Q: The target is the 16S rRNA processing protein RimM from Thermoanaerobacteraceae, and the binder is a nanobody, numbered sequentially along its chain.

Target: MVRLVEKIVVTRPVVIKVKLTPRYREILLARLGHALELAERELKRVEAELGQLQGKSQAEALEHLRREKVAARDRLRQQYESVKNLPLGTELVQGRTESLVEVGVGDEASRLGPVEIVIEEGKIVAVREQGL

Starting design: DVQLVESGGGVVQPGGSLRLSCVASGYIFFFNPKGWYRQAPGKEREKVAHIKFFGRTDYADSAKGRFTISRDESKNTVYLQMNSLRPEDTAAYYCRALNIITDKYYWGQGTLVTVSS

Predicted starting complex, target first:
């Protein structure tokens, strides 16, 4: 450290958020829809197998698997509906990074606090300082 | 209302392997980032591995090449496969999930990993 310098560069947290638009909702629903389709196919496969083993001792392990697949399908359904019903403009945390900031004697302590970057349709639409 | 429960910890010899599991007891949003942290005695908690938004993985330098994070959505479970374990990996291992809407973290209670001869 140079003793004649009373300023230093430090990092500050940056939160990257994406604003929900109709297009972004479609992207999220497509990914959930694909996962849901796979879960539904898997459940149908297990149910068909279970039907062929009805009354046999091997059916207990397969029935446990069926219940797991039902739970998985139901969780994905709930999430699909949740995304469908999110208000437009909801900000979703997409990532975190750091920014360099120069601070010195006399600066507001809020310069050390986090910054939010809001992205909408590939463009930064807001940069917000958060309080400490 | 979401609880994260880790399991799979234990005592292993150097060079050994363990697989940690983290099961969520409640709703975890499909897109929420999930990951593993660890804390050795007298040290600060540190990142080990994450599954980020959209599924990309990220590892601490100390874990790269030895540890693998993965998930099984059908079981609502996140795994940490730990290979080539060293005494320096001895720590309590914690599962964490981020709620991307509220920007709040959920933490598990931890599972202990001890690597010693």
């Amino acid at each position: 450290m140079v003793r004649l310098v009373e300023k230093i560069v430090v990092t500050r947290p940056v939160v990257i958020k994406v604003k929900l638009t109709p297009r972004y909702r479609e992207i999220l629903l497509a990914r959930l829809g694909h996962a849901l389709e796979l879960a539904e196919r898997e459940l149908k496969r297990v149910e068909a197998e279970l039907g062929q083993l009805q009354g046999k001792s091997q059916a207990e392990a397969l029935e446990h698997l069926r219940r797991e697949k039902v739970a998985a399908r139901d969780r994905l359904r709930q999430q699909y509906e949740s995304v469908k019903n999110l208000p437009l403009g909801t900000e979703l945390v997409q990532g975190r990074t750091e920014s360099l900031v120069e601070v010195g004697v006399g600066d507001e302590a809020s310069r050390l606090g986090p910054v939010e970057i809001v992205i909408e349709e590939g463009k930064i639409v807001a940069v917000r300082e958060q309080g400490l | 209302d979401v609880q994260l429960v880790e399991s799979g910890g234990g005592v292993v010899q150097p060079g050994g392997s363990l697989r940690l599991s983290c099961v969520a007891s409640g709703y975890i949003f499909f897109f929420n980032p999930k990951g593993w942290y660890r804390q050795a005695p007298g040290k600060e908690r540190e990142k080990v591995a994450h599954i980020k938004f959209f599924g990309r993985t990220d590892y601490a330098d100390s874990a790269k090449g030895r540890f693998t994070i993965s998930r099984d959505e059908s079981k609502n479970t996140v795994y940490l496969q730990m290979n080539s374990l060293r005494p320096e990996d001895t720590a309590a291992y914690y599962c964490r999930a981020l709620n991307i809407i509220t920007d709040k973290y959920y933490w598990g209670q931890g599972t202990l990993v001890t690597v010693s001869s």

How does the nanobody sit?

A: Its CDR1 and CDR2 loops lay aromatic side chains against RimM's helices, while CDR3 meets a strand around target V93 and R96. All structures and binding effects here are computed, and would take experiments to confirm.

Q: The first round mutates the nanobody with D103W. What happens?

A: D103, in CDR3, touches target V93 and forms a salt bridge with R96. Tryptophan is expected to hurt badly. No reliable pose emerges, perhaps because a bulky, neutral ring cannot replace a small acid here.

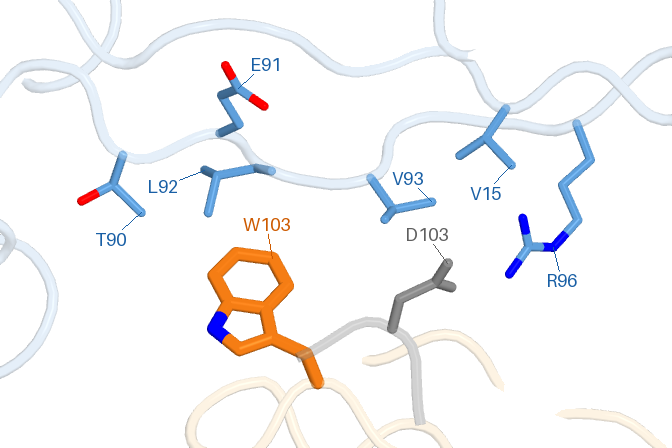
D103W overlaid on the earlier pose near target V93 and R96, with the old side chain gray, the new one orange and target residues blue. Dashes in these pictures mark polar contacts in a single prediction; the text follows the consensus of the predictions, so the two can differ.

Q: What about I28V?

A: I28, in CDR1, makes a backbone hydrogen bond to target Q79. Predicted binding is essentially unchanged, and the parent sequence, the best design so far, stays. Valine keeps the bond, which presumably does not need isoleucine's extra carbon.

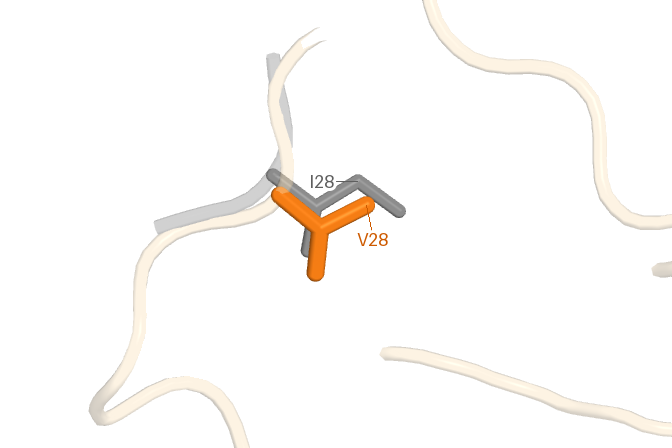
I28V, with no target residue close enough to draw.

Q: And Y105E?

A: Y105, in CDR3, hydrogen-bonds to target R96. The mutation is expected to hurt. Glutamate only grazes R96, despite new contacts elsewhere. An opposite charge probably offers little unless it is placed to pair.

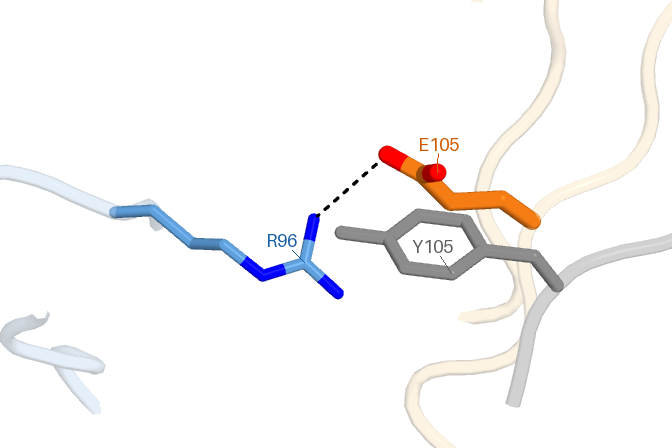
Y105E beside target R96.

Q: What does F31L do?

A: This CDR1 ring rests against target L28, R31 and L32. Leucine is expected to hurt. It reaches only L28, suggesting that this helical patch needs the broader ring. Binder I101 gains target L86, but binder E73 loses its bond to target R75.

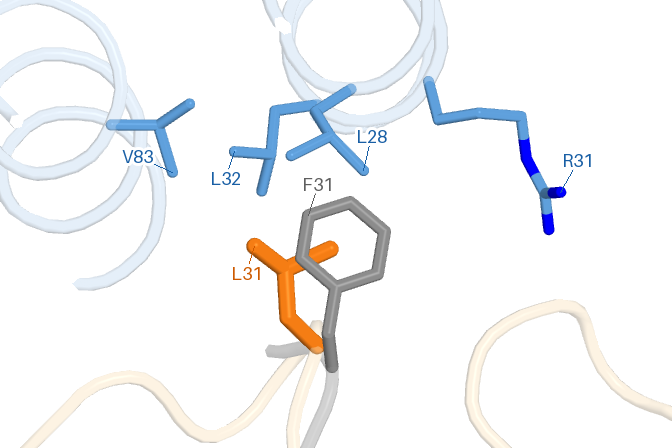
F31L among target L28, R31, L32 and V83.

Q: How about F53L?

A: F53, in CDR2, contacts target Y24, L28 and Q94. The prediction is about level, so the parent sequence stays. Leucine retains only Q94, while other contacts come and go, possibly balancing out.

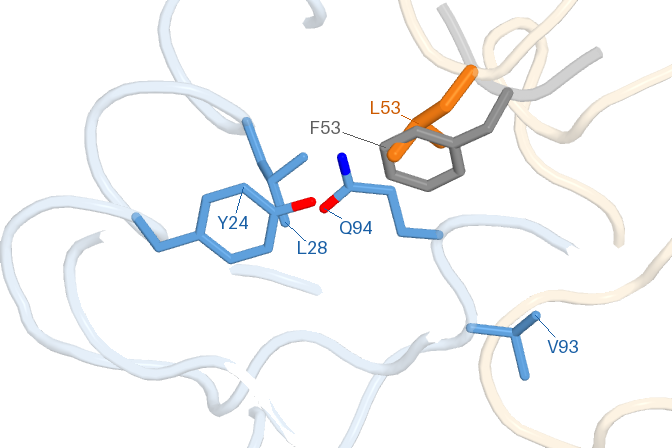
F53L near target Y24, L28, V93 and Q94.

Q: What comes of F31V?

A: It replaces the ring lying on target L28, R31 and L32, and is expected to hurt severely. The model finds no dependable pose. Valine is smaller than leucine and fares worse, consistent with a need to fill this space.

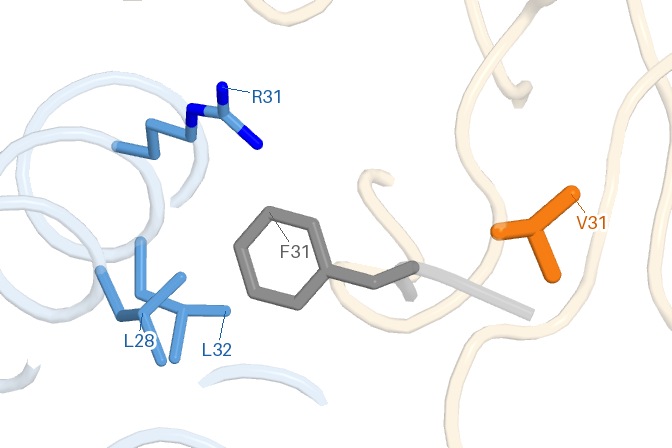
F31V beside target L28, R31 and L32.

Q: And I100L?

A: I100, in CDR3, touches target V93, and their backbones share a hydrogen bond. The swap is expected to hurt. Leucine keeps the bond and meets target L92, but the pose shifts, and binder F30 loses target L76 and Q79. Those losses may outweigh the gains in this sequence.

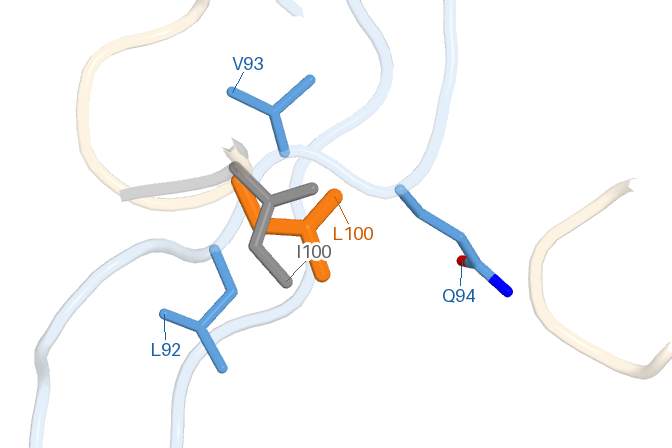
I100L near target L92, V93 and Q94.

Q: What happens with F54T?

A: F54, in CDR2, leans on target Y24, L28 and R31. Threonine is expected to hurt greatly. The pose moves, leaving it just a backbone hydrogen bond to R31. A small polar group probably cannot cover the surface that the ring did.

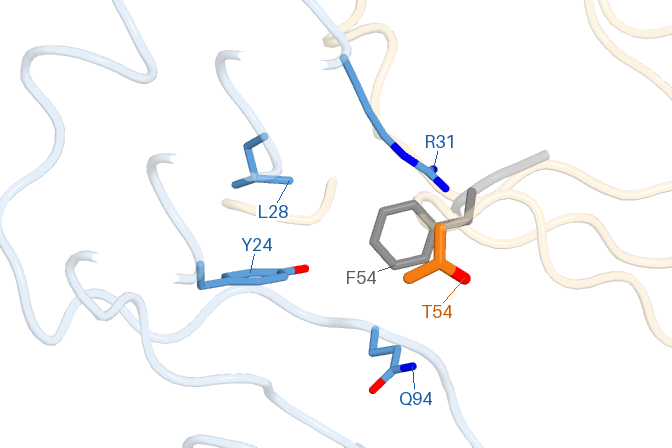
F54T among target Y24, L28, R31 and Q94.

Q: How does Y105L fare?

A: It removes the tyrosine bonded to target R96, and is expected to hurt. Leucine makes no lasting target contact. Together with Y105E, this suggests that tyrosine's reach and hydrogen bonding suit the arginine.

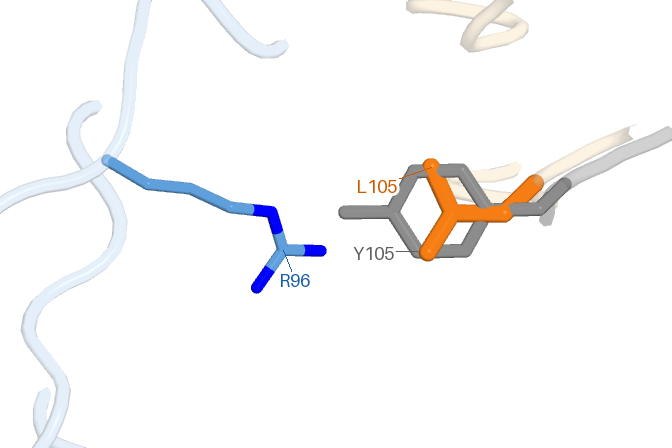
Y105L beside target R96.

Q: What about L98I?

A: L98, in CDR3, only brushes target V93 and R96. Isoleucine is expected to hurt substantially. It brushes the same residues, and binder Y27 and F29 even gain contact with target S82. The contacts do not explain this result.

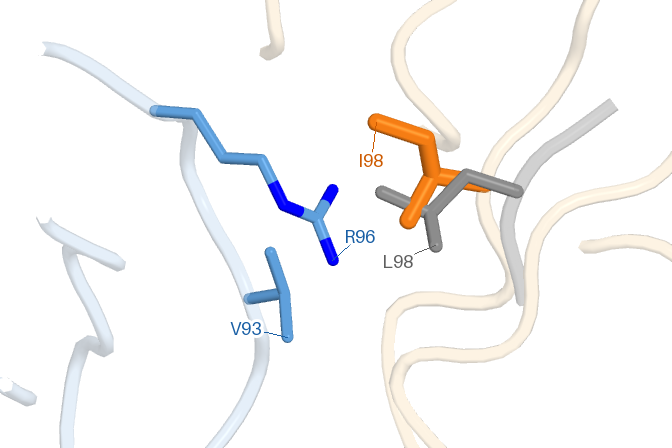
L98I near target V93 and R96.

Q: And D103E?

A: The aspartate sits against target V93 and pairs with R96. Glutamate is expected to help, and this variant becomes the parent sequence. E103 keeps V93, makes a backbone hydrogen bond to R96 and forms a salt bridge with target K17. Its extra carbon plausibly brings the lysine within reach, though it also nears the like-charged target E116. The pose shifts too: binder G26 bonds to target Q79, while binder F30 releases target L76 and Q79.

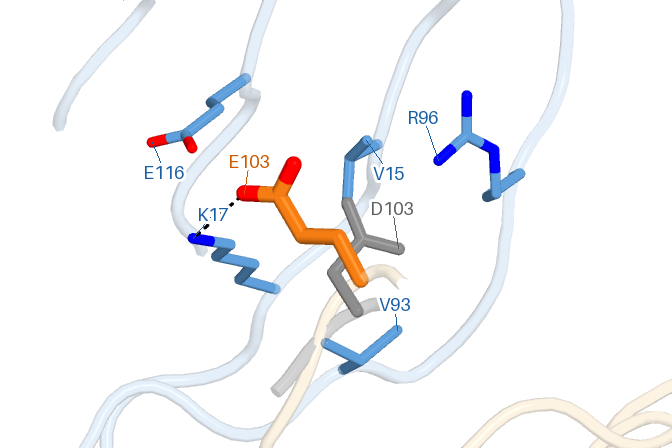
D103E among target V15, K17, V93, R96 and E116.

Q: What does F30T do?

A: F30, in CDR1, now lies against target R31, L32 and A35. The mutation is expected to hurt sharply. Threonine instead touches target L76 and makes a backbone bond to Q79, while binder G26 loses its own. Leaving the helix without that ring is the likely cost.

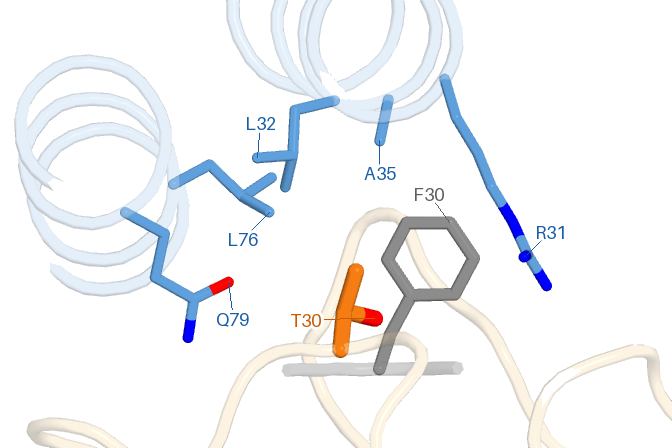
F30T among target R31, L32, A35, L76 and Q79.

Q: How about L98D?

A: In this parent sequence, L98 rests on target V93, G95 and R96. Aspartate is expected to hurt badly, and no convincing pose appears. Burying a charge against the strand may be costly, although isoleucine's earlier result suggests that shape matters too.

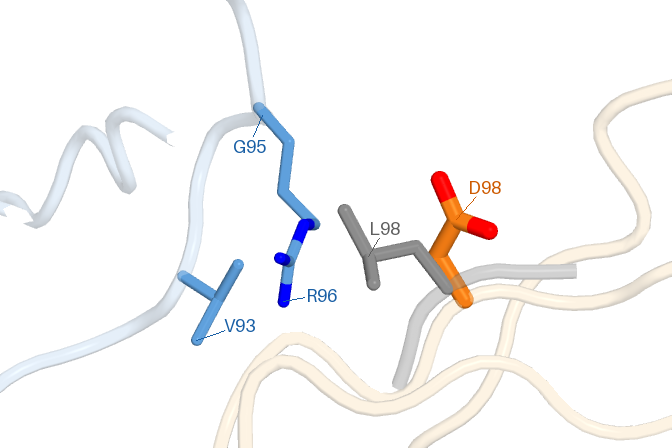
L98D overlaid on the earlier pose near target V93, G95 and R96.

Q: What does I100L do with E103 present?

A: I100 now touches target L92 and keeps its backbone bond with V93. This time leucine is expected to help, and it joins the parent sequence. Its contacts are the same, so they do not explain the gain. Possibly the pose adopted with E103 already accommodates leucine, whereas the starting pose had to move.

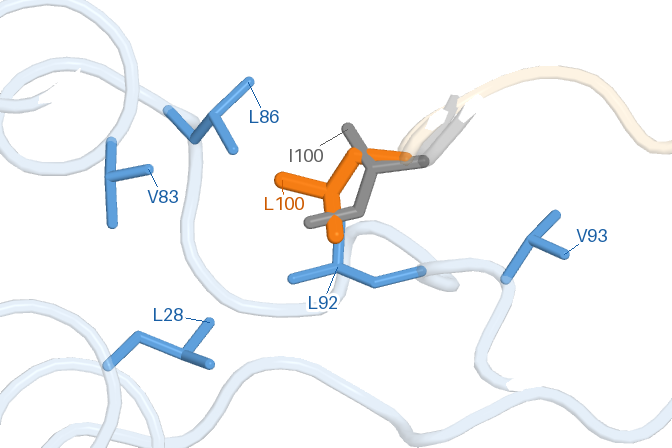
I100L among target L28, V83, L86, L92 and V93.

Q: And I28F?

A: I28 still has its backbone bond to target Q79. Phenylalanine is expected to hurt severely, with no trustworthy pose. Since valine was tolerated earlier, the larger ring may disturb the loop's shape.

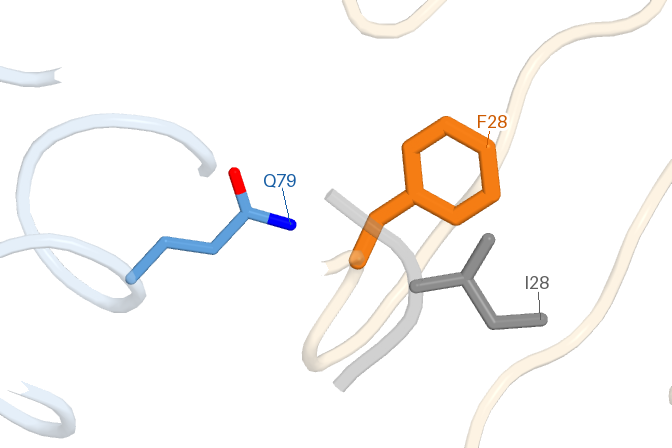
I28F overlaid on the earlier pose near target Q79.

Q: What comes of F53V?

A: F53 now contacts just target Q94. Valine is expected to hurt greatly, and the complex has no well-defined pose. Leucine was tolerated in the starting design, so valine may be too short or branch too near the backbone.

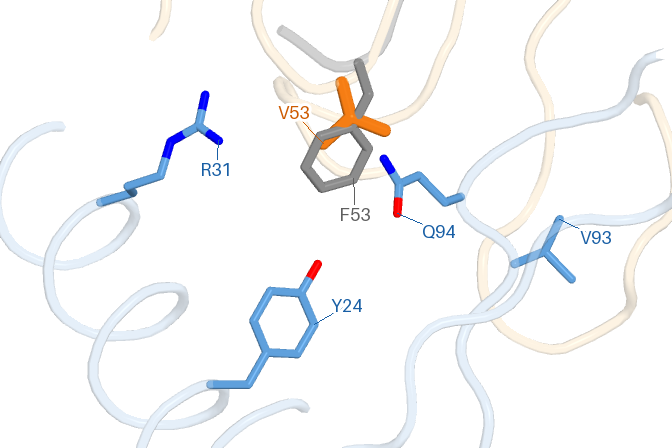
F53V near target Y24, R31, V93 and Q94.

Q: And F53N?

A: Replacing the same ring on target Q94 with asparagine is expected to hurt badly. N53 only skims target R31 and Q94. Binder P33 and F54 also lose Q94, and binder E73 loses its bond to target H34. A sizeable nonpolar residue here may support its neighbours.

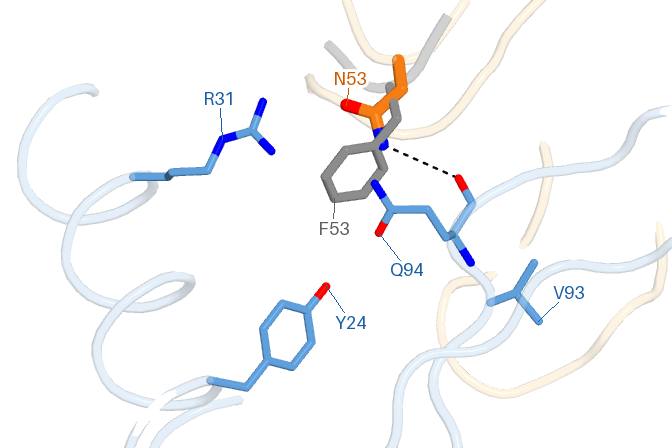
F53N near target Y24, R31, V93 and Q94.

Q: Which design comes out best?

A: The one carrying D103E and I100L, which together are expected to help greatly relative to the start.

Final design: DVQLVESGGGVVQPGGSLRLSCVASGYIFFFNPKGWYRQAPGKEREKVAHIKFFGRTDYADSAKGRFTISRDESKNTVYLQMNSLRPEDTAAYYCRALNLITEKYYWGQGTLVTVSS

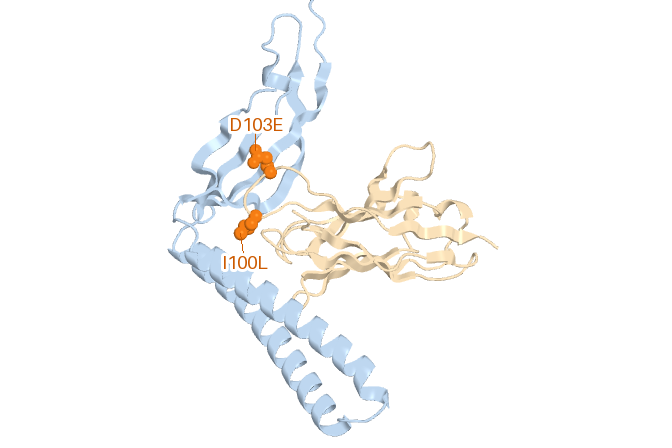
The final complex, with the target pale blue, the binder pale orange and the side chains from D103E and I100L as orange spheres.

Q: What does this target want from a binder?

A: On the helical face around target L28, R31, L32 and A35, the predictions favor phenylalanine at binder positions 30 and 31. Near target Q94, they favor phenylalanine at binder position 54 and a large nonpolar residue at 53. Binder position 28 bonds through its backbone and suits isoleucine or valine.

Along the strands, they favor binder L98 against target G95 and R96, binder Y105 against R96, and binder E103 reaching target K17. Binder position 100 pairs its backbone with target V93, and leucine is preferred there only once E103 is present.

They argue against trading the interface rings for small or polar side chains, putting bulky rings at binder positions 28 or 103, and assuming that a leucine and isoleucine swap is harmless.